A tryptophan, set in a loop between two strands, is the most distinctive residue of this site on a flavodoxin domain-containing protein from Lacticaseibacillus. The site also takes in a serine- and threonine-rich loop, a helix bearing arginines, and a largely hydrophobic helix.

The target: MAKCLIVYTSQTGFTQQYALWIARQLHCEVVDSKFITRTELQNARLVVYGGHLLWGRKVSGFSRFYRRYAEVLPEHLLVFGTGMLAQSELDLDRVWAHSFAGCTVAPQFFYFRGQVDPKALPVRLRLVFHWTQYFASATAPQPPNAASITPLLVAATQLDDLGLLEGD

Our starting binder, a nanobody: EVQLVESGGGLVQPGGSLRLSCAASGFTFSSSYMSWVRQAPGKGLEWVATIEDDGGDKDYVDSVKGRFTISRDNAKKSLYLQMNSLRAEDTAVYYCAKETGEGLMDFYRGQGTLVTVSS

The two are predicted to dock like this:
């Protein structure tokens, strides 16, 4: 596998957990977006960015990350968003409009659902104001569905197999 | 404990302006993404605007673009929403919201401030 770097923005650790699972499968280094450097990005052939999906629209931290580092990012960029929305309720056109409109080269986007009680959605959306504090520790140790990351792993492997990560 | 206190709501005629404020405490405000959300009578929550932790990137729902401006003062731990050219459809309780991660369902909010746009 060509050299791969995963950059993430995470407050509660769910996005970080997905980043660590991807890194294990792709043998990538993982860096919190607060500590990423231009040199690390310049040395990567594949960059994966992860953040939670703000309001079902905006990958947290991505716009600042891209604006700061666009000139040193490799051509192929994979982005994942995490959240508690069901896949069927996610509006991908809105995600694109609010997250990636400024990108010169379109990234590939993947959505990973966080750990939720399946019978709580969508009714639980209105009850979440206090739920997050109460349930954060109850949901944090349970792994999300590992099959969720498979499409991203396939995309990364396909880029490598086709020789698209070799640069010039 | 996270606390958010909204203020600045009131009754205003169509075309008028209001400035909402939110005082924050109990967390590192300067490291948090902040949003305004609103709830019209009998409706669900609607996201209005988001601002990055350093104030550099701002994002708005289409219906308020060009009319509303989100801003923050990290030294005062305060979030603002300047609302111009108000319309009847903007009538709602407005909430200051702190994003906690885990997507759009994971946030703290205050008690809200009522904005009524009516002649």

Every structure here is predicted, and every outcome is computed from the modelled interface rather than measured.

Q: In the binder's CDR3, aspartate 106 rests against target Thr132. What is the predicted effect on binding of mutating aspartate 106 to leucine?

A: Neutral. The leucine lies against target Phe129 instead, apparently an even trade. The starting design remains the current lead.

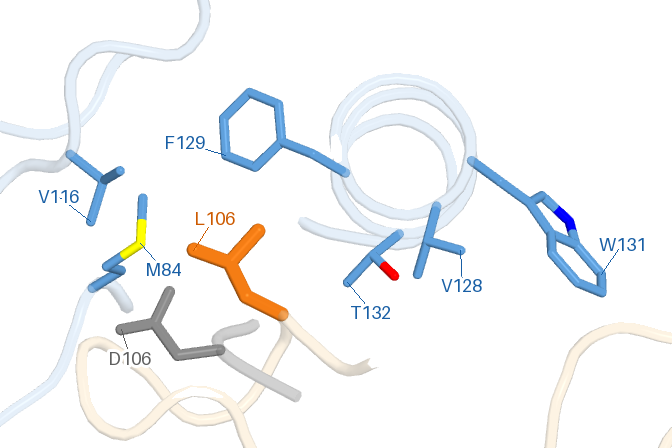
Aspartate 106 (gray) to leucine (orange), with target residues including Phe129 and Thr132 in blue. In every panel, a dashed line is a polar contact in that particular model; only those that persist from model to model count as bonds in the text.

Q: Threonine 100, also in CDR3, only grazes target Gln11 and Thr12. For predicted binding, is threonine 100 to valine an upgrade or a downgrade?

A: An upgrade, and this mutant becomes the current lead. Valine meets target Val128, the binder's framework residues Val37 and Tyr95 reach target Phe129, and binder Glu102 gains a hydrogen bond to the backbone of target Gln11. Replacing a hydroxyl with a methyl probably suits the hydrophobic helix.

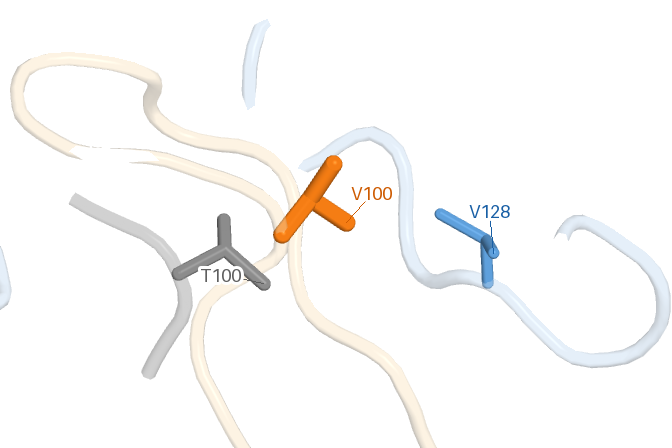
Threonine 100 to valine beside target Val128, with the earlier binder laid onto the new pose.

Q: In this lead, binder aspartate 106 touches and hydrogen-bonds to target His130. Which label fits the prediction for aspartate 106 to leucine here: beneficial, detrimental, or neutral?

A: Beneficial, and the mutation is carried forward. Leucine nestles among target Val128, Phe129 and Thr132, although the framework gives up some contact with that helix. The same mutation was neutral before, so binder Val100 plausibly places the loop where a nonpolar side chain can help.

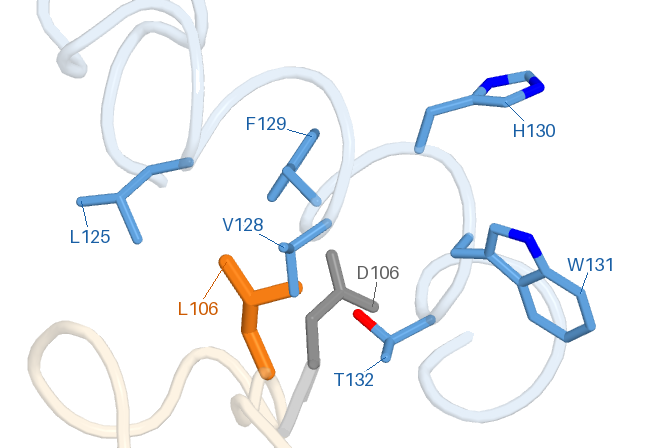
Aspartate 106 to leucine, with target Val128, Phe129, His130 and Thr132.

Q: Glutamate 99 of CDR3 leans on target His52 and hydrogen-bonds to it. Which direction does predicted binding move with glutamate 99 to arginine?

A: Steeply downward. The mutant yields no trustworthy model of the complex, so we have no contacts to read. A longer, positively charged side chain may simply not fit beside that histidine.

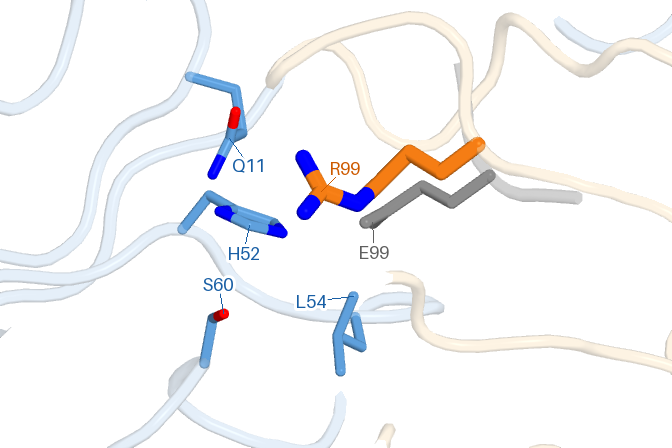
Glutamate 99 to arginine, with target Gln11, His52, Leu54 and Ser60.

Q: Binder leucine 106 contacts target Val128, Phe129 and Thr132. True or false: the leucine 106 to isoleucine mutant and the current lead are predicted to bind about equally?

A: True, so leucine stays. Isoleucine keeps only the contact with target Phe129, while binder Asp57 gains a hydrogen bond to target Ser63. Nonpolar character seems to matter more here than exact shape.

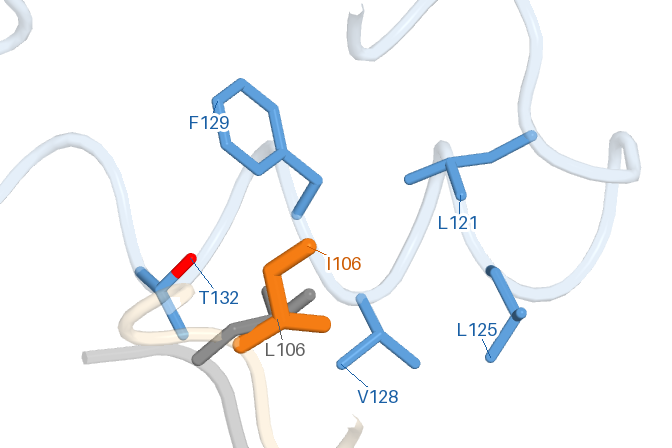
Leucine 106 to isoleucine, with target Val128, Phe129 and Thr132.

Q: Glycine 103 in CDR3 hydrogen-bonds to target Met84, backbone to backbone. What is glycine 103 to glutamine expected to do to binding?

A: Likely diminish it. Glutamine reaches target Phe14, but the backbone bond disappears, and binder Glu99 no longer presses against target His52. Glycine's small size or flexibility probably lets the two backbones meet.

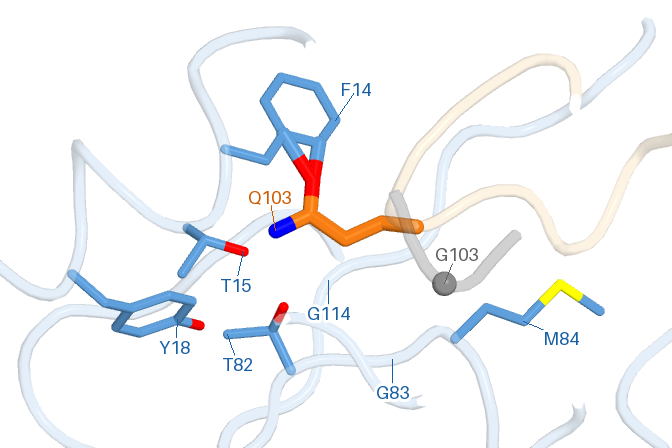
Glycine 103 to glutamine, with target Phe14, Gly83 and Met84.

Q: In CDR1, tyrosine 33 lies against target Leu54 and Ser60. What is the computed effect of tyrosine 33 to aspartate on binding?

A: Negative. Aspartate forms a salt bridge with target Arg64, but the binder shifts position. Its Asp54 loses that same arginine, and its Trp47 leaves target His98. New salt bridges elsewhere apparently cannot replace the seating that the aromatic ring provides.

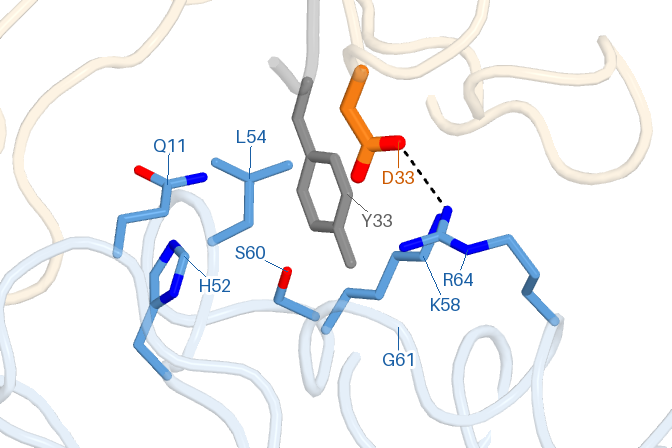
Tyrosine 33 to aspartate, with target Leu54, Ser60 and Arg64.

Q: Return to binder glutamate 99, the hydrogen-bonding partner of target His52. Is glutamate 99 to aspartate a predicted upgrade or downgrade?

A: A large downgrade. Aspartate still bonds to the histidine and now touches target Leu54, yet binder Glu102 loses contacts with target Ser10 and Gln11. Charge alone is not enough; the shorter side chain may pull CDR3 out of place.

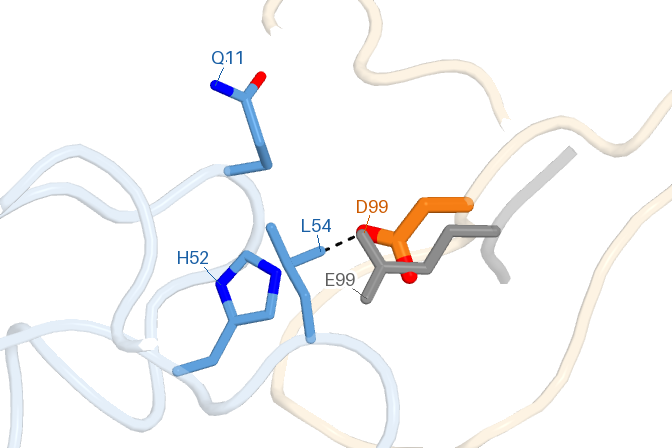
Glutamate 99 to aspartate, with target Gln11, His52 and Leu54.

Q: Phenylalanine 107 of CDR3 sits against the target's loop tryptophan, Trp55. Is phenylalanine 107 to histidine modelled as beneficial, detrimental, or neutral?

A: Strongly detrimental. Histidine merely brushes target Val128, and binder Ser35 also loses its hold on the tryptophan. A smaller, more polar ring probably fails to maintain the pocket around it.

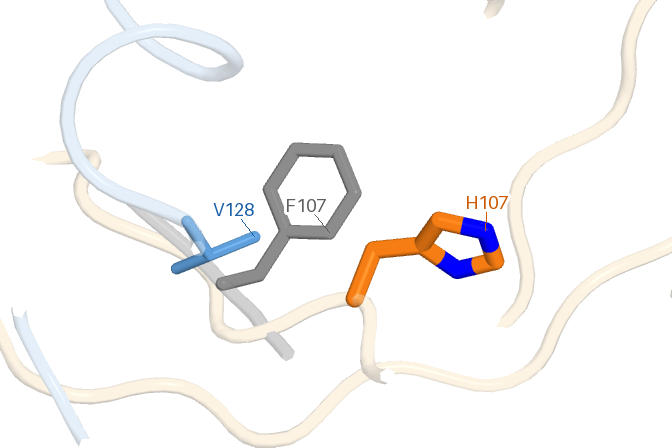
Phenylalanine 107 to histidine near target Val128, with the earlier binder laid onto the new pose.

Q: Aspartate 54 in CDR2 forms a salt bridge with target Arg64. Which way does computed binding move with aspartate 54 to tyrosine?

A: Nowhere; it stays about flat, and the lead is unchanged. Tyrosine lies along the arginine without the charge pairing. Gains elsewhere, such as binder Met105 against target Met84, may offset the loss.

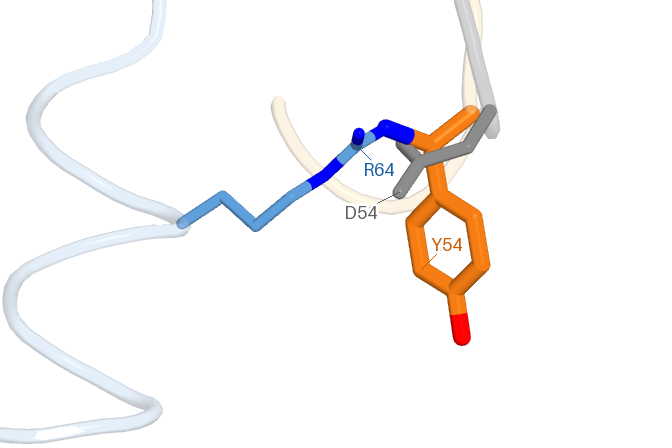
Aspartate 54 to tyrosine beside target Arg64.

Q: Glutamate 102 of CDR3 hydrogen-bonds to target Ser10, Thr12 and Thr15, and to the target backbone from Gln11 through Thr15. True or false: glutamate 102 to aspartate leaves predicted binding about equal to the current lead's?

A: False; the mutant is predicted to bind far worse. Aspartate keeps the hydroxyl partners but loses the backbone of target Gln11, Gly13 and Phe14, and binder Gly103 parts from target Met84. The carboxylate seems to need glutamate's reach to settle fully into this loop.

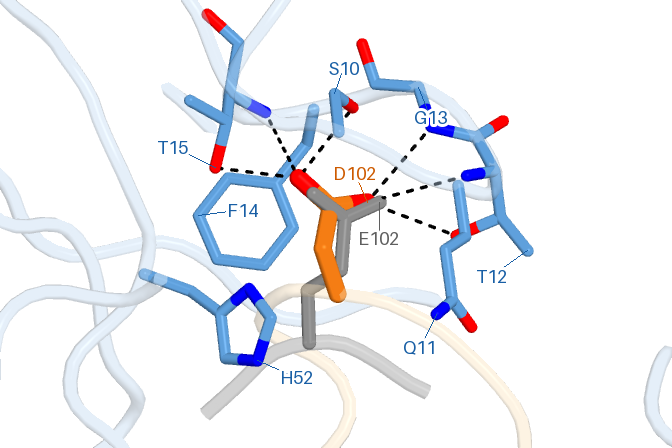
Glutamate 102 to aspartate, with target Ser10 through Thr15 and His52.

Q: The backbone of glycine 56, in CDR2, hydrogen-bonds to target Arg67. What is glycine 56 to isoleucine expected to do to binding?

A: Likely enhance it, and this mutant becomes the current lead. Isoleucine itself hardly meets the arginine, but its neighbors rearrange. Binder Glu52 gains contact with target Leu54 and takes over from binder Asp57 the salt bridge to target Lys58, while binder Asp54 pairs with target Arg67. The benefit is probably indirect.

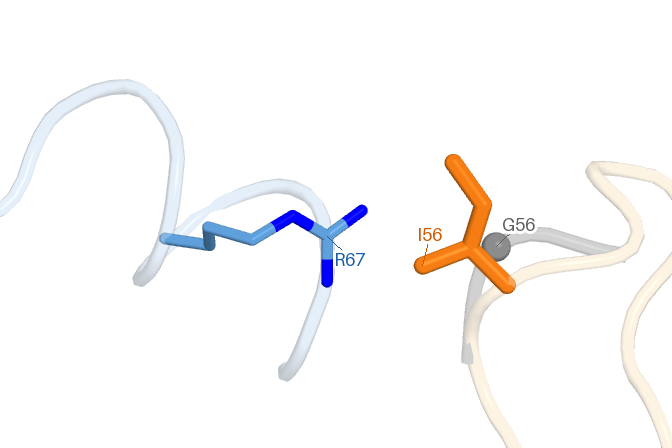
Glycine 56 to isoleucine beside target Arg67.

Q: Binder aspartate 54 now forms salt bridges with target Arg64 and Arg67. What is the predicted effect of aspartate 54 to asparagine?

A: Neutral, so aspartate stays. Asparagine loses the salt bridges but still rests on target Arg64. Together with the tyrosine mutant, this suggests that the charge here is dispensable.

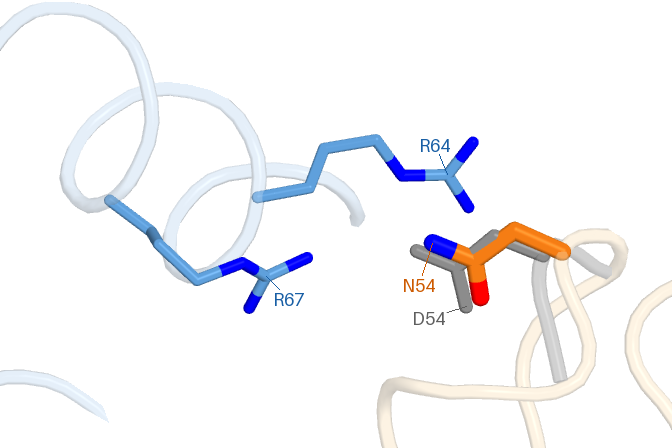
Aspartate 54 to asparagine, with target Arg64 and Arg67.

Q: Serine 35 in CDR1 touches target Trp55 and hydrogen-bonds to it. For modelled binding, is serine 35 to valine an upgrade or a downgrade?

A: A downgrade. Valine finds no lasting contact with the target, and binder Thr50 loses its own hydrogen bond to the tryptophan. A small hydroxyl-bearing residue probably suits the polar edge of that ring.

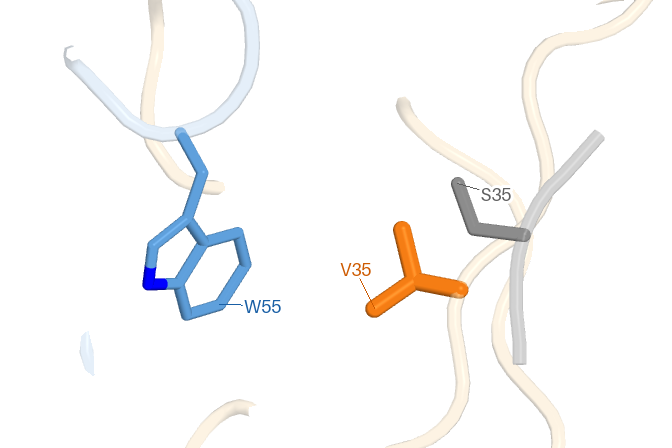
Serine 35 to valine beside target Trp55.

Q: Binder glutamate 102 still hydrogen-bonds along the target from Ser10 to Thr15. Which label fits the prediction for glutamate 102 to tyrosine: beneficial, detrimental, or neutral?

A: Detrimental, by a wide margin. Tyrosine touches target Thr12, Phe14, Met84 and Val116, but makes none of the glutamate's hydrogen bonds. Aromatic bulk appears to be a poor substitute for that network.

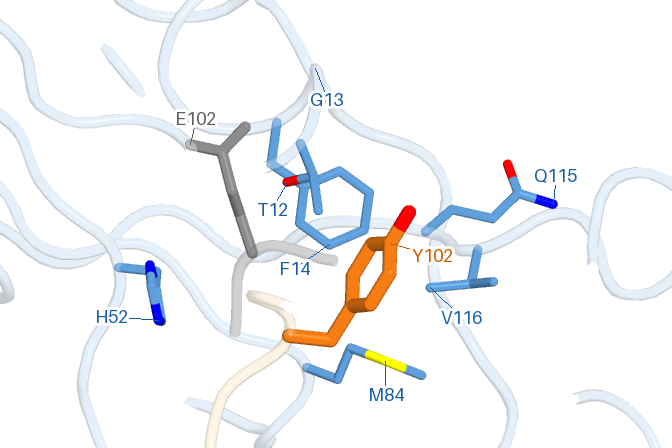
Glutamate 102 to tyrosine, with target Thr12, Phe14, Met84 and Val116.

The best design of the series combines threonine 100 to valine, aspartate 106 to leucine and glycine 56 to isoleucine. Its interface is modelled with confidence, and it is predicted to bind far better than the starting design.

Its sequence: EVQLVESGGGLVQPGGSLRLSCAASGFTFSSSYMSWVRQAPGKGLEWVATIEDDGIDKDYVDSVKGRFTISRDNAKKSLYLQMNSLRAEDTAVYYCAKEVGEGLMLFYRGQGTLVTVSS

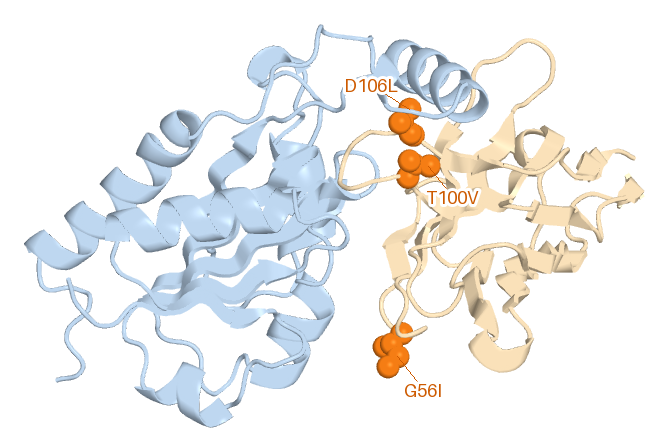
The final complex, with the target pale blue, the binder pale orange, and side chains that differ from the start as orange spheres.

So what does this target want from a binder? The predictions favor glutamate at binder position 102, reaching into the target's Ser10 to Thr15 stretch, and glutamate at 99, against target His52, with glycine at 103 meeting the backbone of target Met84. Around target Trp55 they favor the binder's Phe107 and Ser35, an aromatic ring and a small hydroxyl, with binder Tyr33 covering target Leu54 next door.

Toward the hydrophobic helix, they favor valine at binder position 100 and, once that is present, leucine or isoleucine at 106. In CDR2 they prefer isoleucine to glycine at 56, with nearby acidic residues facing target Lys58, Arg64 and Arg67, although binder position 54 tolerates losing its charge. They argue against shortening or replacing the glutamates at 99 and 102, adding bulk at 103, removing the hydroxyl at 35, and trading the rings at 33 and 107 for smaller, more polar side chains.